Side-chain substitutions in a minibinder against an RNA 2',3'-cyclic phosphodiesterase

The target is the RNA 2',3'-cyclic phosphodiesterase of Caldiarchaeum subterraneum.

Target sequence: MVRAFYAVDIRDEQTVKNLLAIQNELLRAAGEGLKPVEPENLHITLLFLGELDDSQVSEAEKALQSIEAKPFEIGMNGVGYFPGGGRVNVIWVGVKEGADNLADVHNQLRKRLPRIRVEEQRFIPHLTICRVKYLRNRGPLLEAINRNSNTFFGRQLVTRIVLKKSVLTSSGPVYSDLAVKNL

Starting sequence of the 65-residue binder: MTKKEELYKLLRQLPPGFPESDDIDDAETEEELEFLLEVFKKAKGKSFFEAWEIYDKLYKKYFGV

Predicted structure:
Amino acid sequence: MVRAFYAVDIRDEQTVKNLLAIQNELLRAAGEGLKPVEPENLHITLLFLGELDDSQVSEAEKALQSIEAKPFEIGMNGVGYFPGGGRVNVIWVGVKEGADNLADVHNQLRKRLPRIRVEEQRFIPHLTICRVKYLRNRGPLLEAINRNSNTFFGRQLVTRIVLKKSVLTSSGPVYSDLAVKNL
Amino acid sequence: MTKKEELYKLLRQLPPGFPESDDIDDAETEEELEFLLEVFKKAKGKSFFEAWEIYDKLYKKYFGV
């Protein structure tokens, strides 16, 4: 069984630099308890597939290669968090520009997986930048998040959609590429 | 199968960035384990945002906040 998902990796040099800078601002505000996402793991998940057998992996690869899209720009905008109401478990950056293009790719993939159960979902593209283990400085962290609710972090031309493998380890998930679609 | 063992099995079916193995390891009380079990079972097959909405609703139910 292979734990798999489709994604766009975030690799634009300036965008990554800006995302690392916001991670450091959040870390300083919280003081401790944040786990920033490593730069090599920055991505936008398009569709989580769960655990797949070998034939389902082949189906997922075929669906990937069947995507009909031209390269498109995405813009990383605004810091948010879940679950909300002052409880912070995950901190993410949103997408404004290109969100409809990402949604289109998500919908194409979802509709082309007849042997993999994927429900129709509310798709809102996001880029996780930190997980929160515990929170001692709630006020300062929330202030830093709110201060950045409309901040622009950068733009990237999407030219690749990736089918990724996730291996769960005691230190967190490790990602690798199963297949790539060049747009 | 213990509750933690069941949680580790369910974790494989949940999206990235939702509670992970260290959140399971950190659970100490029976109430925390029951909370995570209900969250994981209900979040299966849900989007990231829907899964966190389920988490929030159940957290309020179990812990009164």

All structures and outcomes described here are computed predictions, and none has been tested experimentally.

In the first round, the binder mutations Glu20Asp, Phe49Lys and Trp52Thr seem to diminish predicted affinity sharply relative to the parent, the best design so far. In the parent, loop residue Glu20 pairs with target Arg131, while Phe49 and Trp52, on the fourth helix, cover a largely hydrophobic patch around target Phe82. The variant cannot be placed reliably, so its contacts are unknown. Losing both rings is a plausible cause, and the parent is kept.

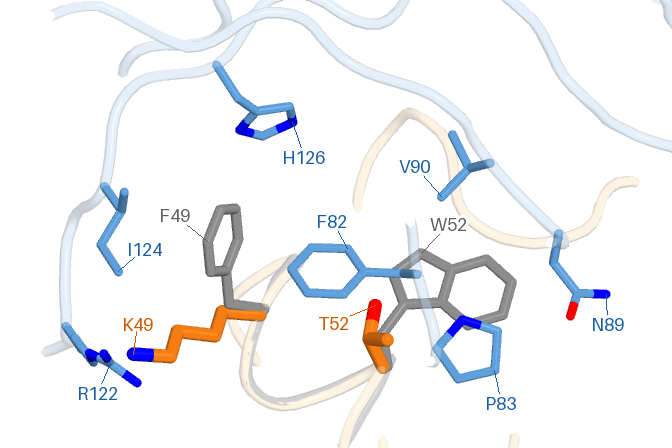
Trp52Thr and Phe49Lys, overlaid on the parent's pose near target Phe82, Val90 and Ile124, with old side chains gray, new ones orange and target residues blue. Dashes in these pictures mark polar contacts in a single prediction; the discussion ignores those that don't recur across predictions.

The second round introduces Gly17Asp, which improves predicted affinity for the target. The loop glycine only grazes target Val90, whereas the aspartate hydrogen-bonds to target His126 and Thr128 and forms a salt bridge with Arg131. A short carboxylate appears to suit this polar, basic site, even though binder Asp22 and Asp23 give up their own bridges to that arginine. This variant becomes the parent.

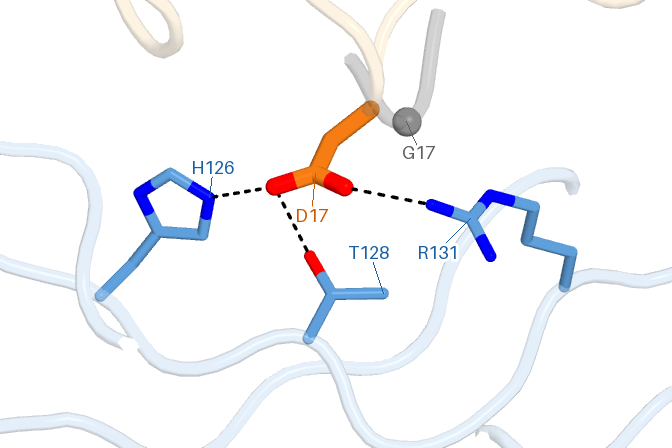
Gly17Asp with target His126, Thr128 and Arg131.

In the third round, Gln13Asp with Ser21Glu probably makes no difference to modelled binding. On the binder's first helix, Gln13 loses its hydrogen bond to target Glu51, and on the second, Glu21 only brushes the target around Thr169 and Ser170. The lost bond seems dispensable, and neither mutation is retained.

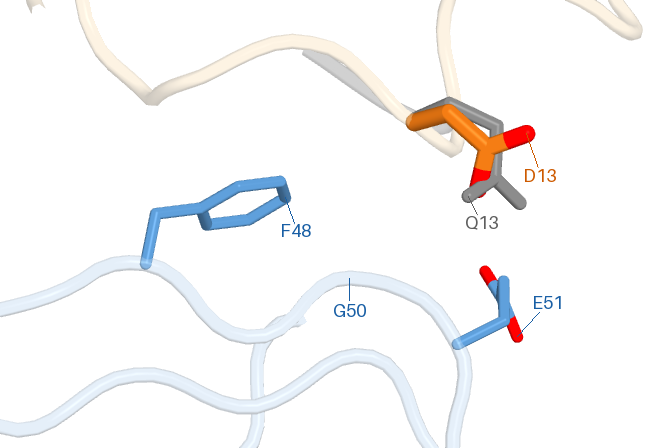
Gln13Asp beside target Phe48, Gly50 and Glu51.

Modelling of the fourth round suggests that, upon Ser47Arg, the binder loses affinity for the target. Ser47, in the loop leading into the fourth helix, rests against target Gln121 and hydrogen-bonds to the backbone of target Arg122. Arginine keeps contact with Gln121 but loses the bond to Arg122. A small hydroxyl may fit this close approach better than a long side chain, and the serine stays.

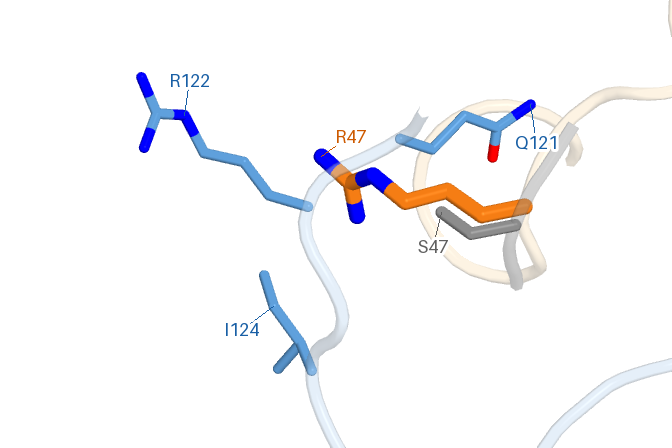
Ser47Arg with target Gln121, Arg122 and Ile124.

With Tyr8Lys and Ser21Glu in the fifth round, predicted binding stays put. Binder position 8, in the first helix, has no lasting contact as either residue, and Glu21 again only skims target Thr169 and Ser170. Both changes seem too peripheral to matter, and the parent stands.

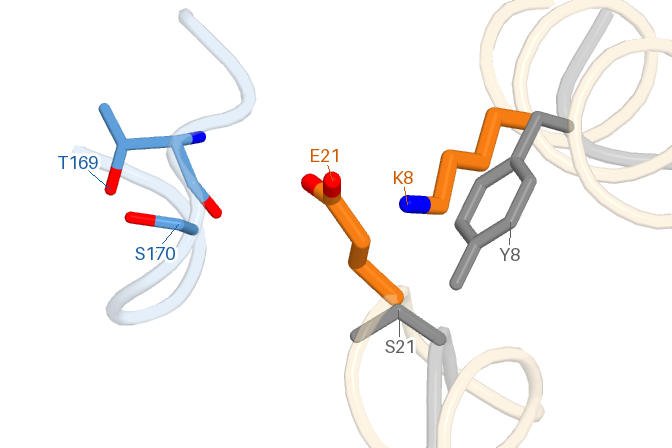
Ser21Glu and Tyr8Lys, shown with target Thr169 and Ser170.

The sixth round combines Asp22Ser and Ser47Val, which seem to diminish predicted affinity greatly. On the binder's second helix, Ser22 cannot keep the aspartate's salt bridge to target Lys35. Val47 still lies against target Gln121 but has no hydroxyl to offer the backbone of Arg122. Either loss could contribute, and the pair is discarded.

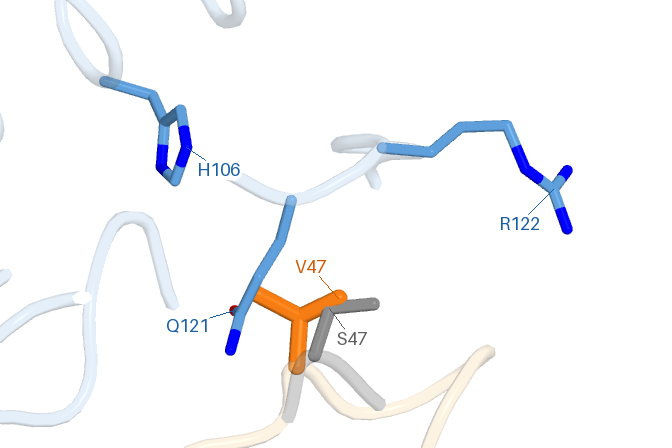
Ser47Val with target His106, Gln121 and Arg122.

In the seventh round, Glu20Val, Asp22Gly and Glu53Val together weaken predicted affinity. The binder loses the salt bridges from Glu20 to target Lys35 and Arg131, from Asp22 to Lys35, and from Glu53 to target Arg122, and no replacement holds a contact. This basic surface appears to favor acidic partners, although their separate contributions are unresolved. The parent is unchanged.

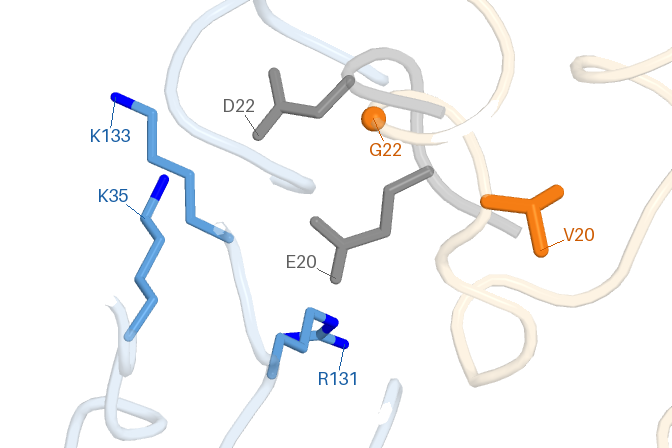
Glu20Val and Asp22Gly with target Lys35, Arg131 and Lys133.

The eighth round brings Gln13Arg, Lys46Asn and Phe49Val, a set that probably impairs modelled binding. Binder Arg13 lies against target Glu51 without the former hydrogen bond, and Asn46 drops a faint contact with target Glu119 and Gln121. Val49 still meets target Phe82 and Ile124 but no longer reaches Trp92. Poorer filling of the hydrophobic patch is a likely, though unisolated, cause, and the set is dropped.

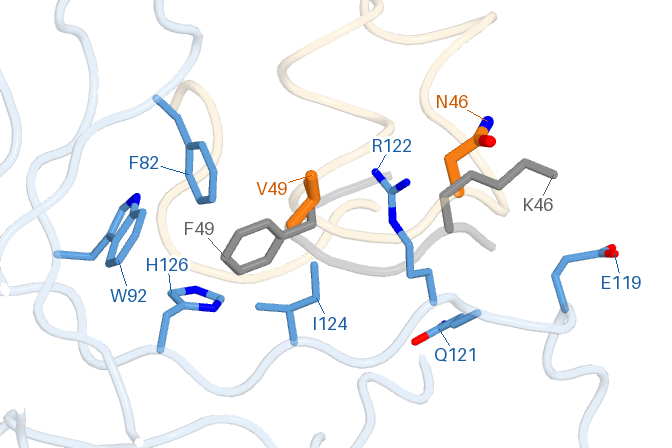
Phe49Val and Lys46Asn with target residues including Phe82, Trp92, Gln121 and Ile124.

For the ninth round, modelling suggests that the binder loses affinity upon Arg12His, Asp17Gln and Tyr59Thr. Binder His12 keeps a backbone bond to target Arg3 but trades the salt bridge with target Glu51 for a hydrogen bond. Gln17 holds target Thr128 while losing His126 and Arg131, and Thr59 touches target Arg87 as the tyrosine does. Neutralizing positions 12 and 17 may account for the decline, and the parent is retained.

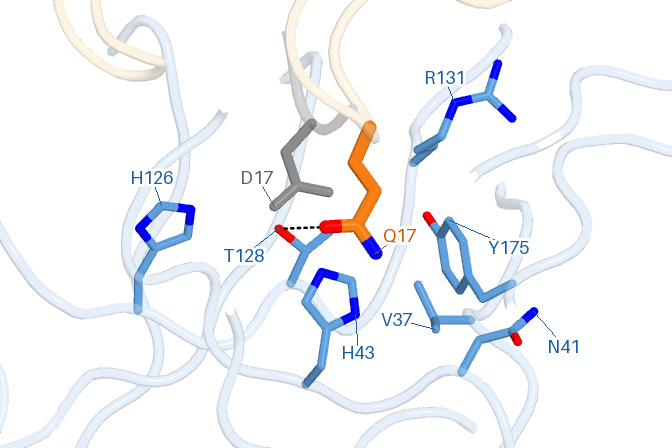
Asp17Gln with target residues including His126, Thr128 and Arg131.

With Lys46Leu and Ser47Tyr in the tenth round, predicted binding goes down steeply. Binder Leu46 remains marginal, like the lysine. Tyr47 gains a hydrogen bond to the backbone of target Thr45 and packs against Phe123, but forfeits the bond to the Arg122 backbone. Arginine and valine lose that bond too, suggesting that new contacts do not make up for the serine. Neither mutation is kept.

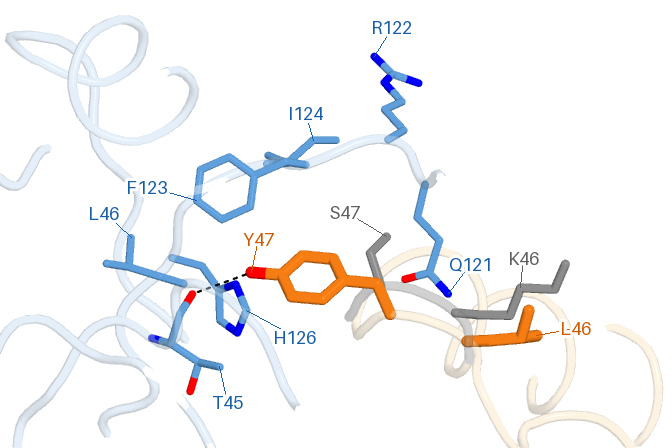
Ser47Tyr and Lys46Leu with target residues including Thr45, Gln121, Arg122 and Phe123.

In the eleventh round, Trp52Leu seems to diminish predicted affinity. The tryptophan spans target Phe82, Pro83, Asn89 and Val90, whereas leucine reaches only Phe82 and Val90, and the binder's neighboring Phe48 also loses touch with target Phe82. Since this mutation is made alone, it suggests that the site needs a broad ring as well as hydrophobicity. Trp52 remains.

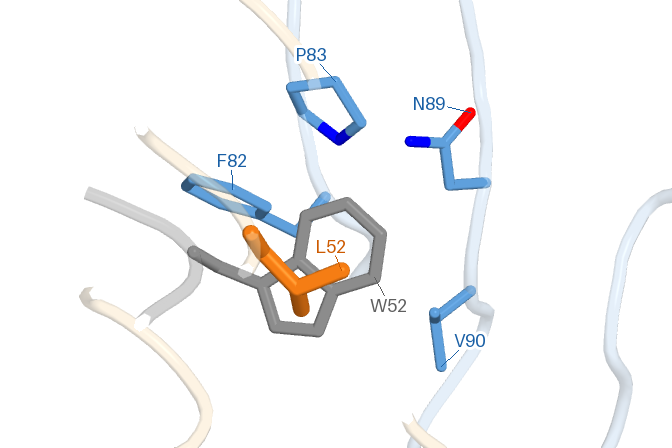
Trp52Leu with target Phe82, Pro83, Asn89 and Val90.

The twelfth round tests Ser21Glu by itself, which leaves predicted affinity as it is. Neither side chain engages the target consistently, in keeping with the earlier rounds containing this mutation. An extra acid apparently offers little without a partner, and the parent carries on.

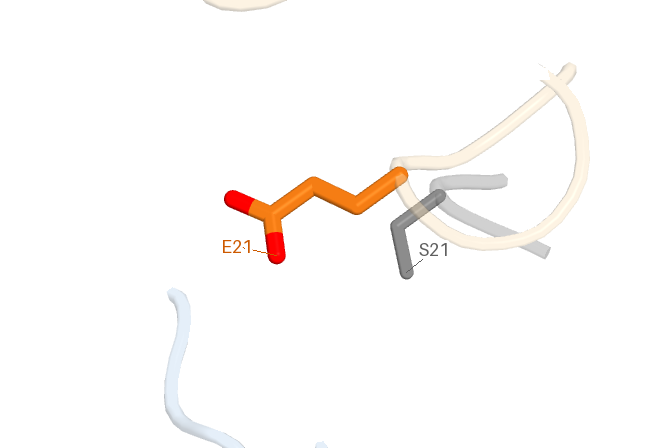
Ser21Glu, with no target residue near enough to be drawn.

In the thirteenth round, Glu20Asp, Phe48Pro and Trp52Gln probably impair modelled binding severely. The shorter Asp20 hardly reaches target Arg131 and loses its salt bridges. Binder Pro48 gives up target Val90 and Trp92, and Gln52 gives up Asn89 and Val90. The acidic loop and aromatic cluster are thus eroded together, so the effect cannot be apportioned, and the variant is set aside.

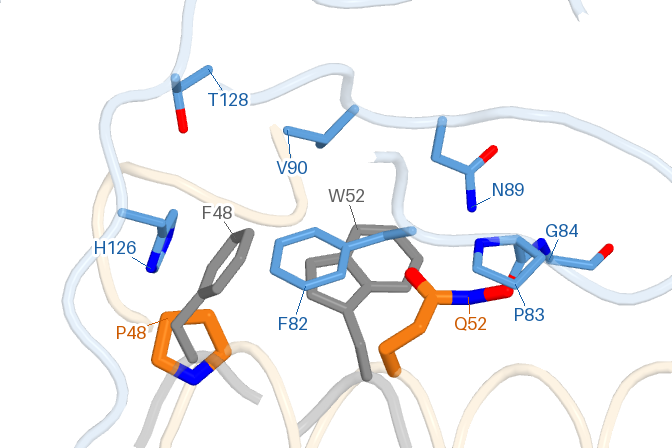
Trp52Gln and Phe48Pro with target residues including Phe82, Pro83, Asn89 and Val90.

Modelling of the fourteenth round suggests that, upon Glu50His and Asp56Phe, the binder loses affinity. Both lie on the fourth helix. His50 loses the glutamate's packing and hydrogen bond with target Arg122, while Phe56 rests on target Pro83 and Gly84 but cannot form the salt bridge to Arg87. The arginines flanking the hydrophobic patch seem better served by acids, and both original residues stay.

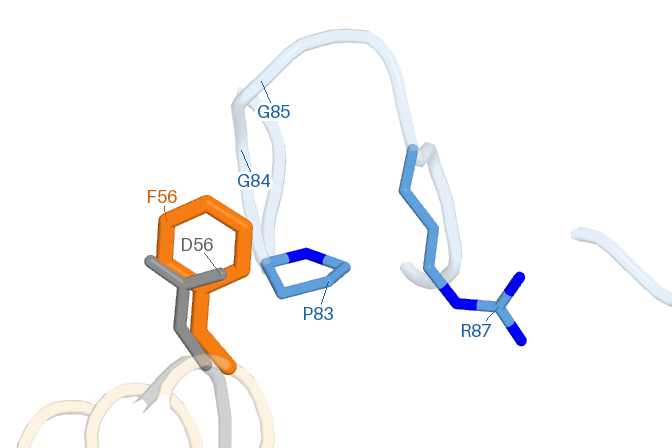
Asp56Phe with target Pro83, Gly84, Gly85 and Arg87.

With Thr2Ser, Pro19Met and Glu30Asp in the fifteenth round, predicted binding goes up. Binder positions 2 and 30 have no persistent target contact before or after, and Met19, in the loop, only grazes target Arg131. That arginine's salt bridge passes from binder Asp17 to Asp23. The contacts do not explain the gain, but all three mutations enter the new parent.

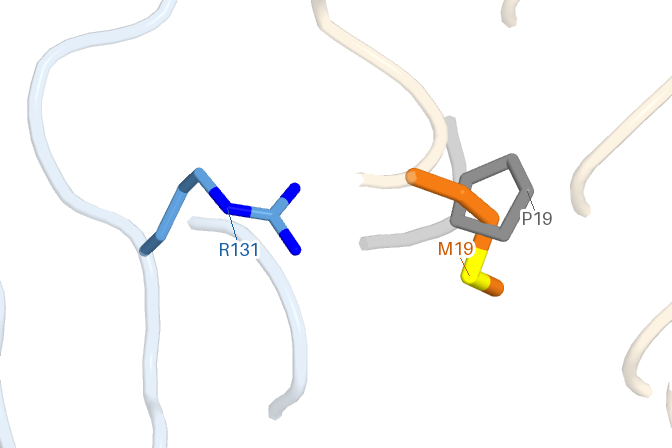
Pro19Met beside target Arg131.

In the sixteenth round, Gln13Asp alone seems to leave predicted affinity intact. The binder's hydrogen bond to target Glu51 gives way to a glancing contact with target Phe48 and Glu51. As in the third round, this position appears to tolerate the acid, and the parent keeps its glutamine.

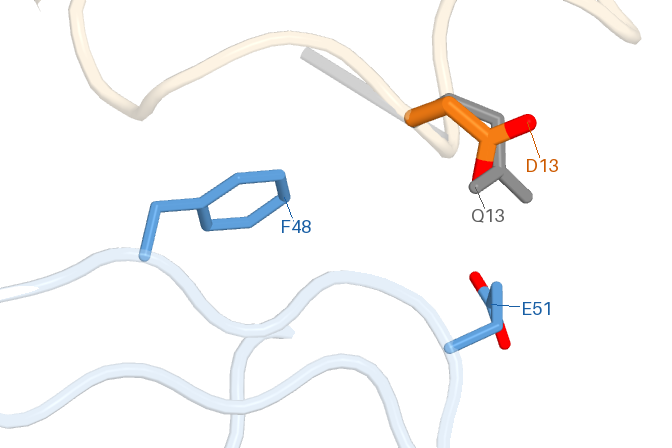
Gln13Asp beside target Phe48 and Glu51.

The seventeenth round pairs Ser21His with Tyr59Glu, which improves predicted affinity. Binder His21 packs against target Thr169 and Ser170, which the serine only approaches. On the fourth helix, Glu59 replaces the tyrosine's packing against target Arg87 with a salt bridge, and the binder's terminal Val65 also settles against that arginine. Either the ring or the charge pair could be responsible, and both are carried forward.

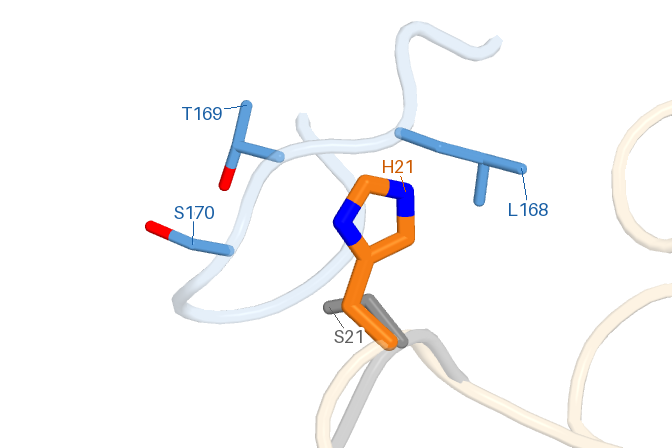
Ser21His with target Leu168, Thr169 and Ser170.

In the eighteenth round, Gln13Asn with Phe49Asp probably impairs modelled binding drastically, and the variant has no dependable pose. In the parent, Gln13 is marginal, whereas Phe49 lies against target Phe82, Trp92, Ile124 and His126. A charge in that patch is the likelier cause, consistent with the variant containing Phe49Lys. The parent is kept.

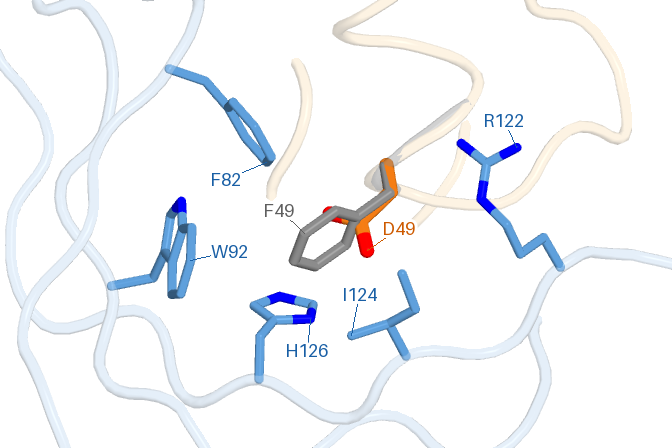
Phe49Asp, overlaid on the parent's pose, with target Phe82, Trp92, Arg122, Ile124 and His126.

The best design overall is therefore that of the seventeenth round, carrying Thr2Ser, Gly17Asp, Pro19Met, Ser21His, Glu30Asp and Tyr59Glu. It is predicted to bind far better than the starting design, and its interface is modelled with confidence.

Final binder sequence: MSKKEELYKLLRQLPPDFMEHDDIDDAETDEELEFLLEVFKKAKGKSFFEAWEIYDKLEKKYFGV

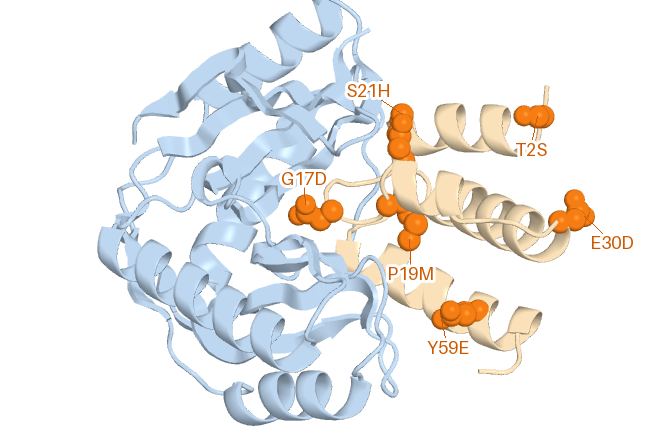
The final complex, with the target pale blue, the binder pale orange and side chains that differ from the start as orange spheres.

Taken together, the predictions favor an aromatic cluster bordered by acidic side chains. Binder Phe48, Phe49 and Trp52 cover the target patch formed by Phe82, Val90, Trp92, Ile124 and His126, with the clearest evidence for a large ring at position 52. Nearby, a serine at binder position 47 is favored for its bond to the backbone of target Arg122. A short acid at position 17 suits the site around target Thr128, although its salt bridge to Arg131 appears dispensable.

Around this core, the predictions favor binder acids at 20, 22 and 23 facing target Lys35, Arg131 and Lys133, at 50 and 53 facing Arg122, and at 56 and 59 facing Arg87. They also favor binder Arg12 opposite target Glu51 and His21 against target Thr169 and Ser170. These preferences rest on contacts and combined mutations and are individually less certain. Binder positions 8 and 13 appear tolerant of the changes that left predicted binding level. The changes to avoid, on these predictions, are smaller or charged residues in the aromatic cluster, larger side chains at position 47, and removal of the acids that meet the target's lysines and arginines.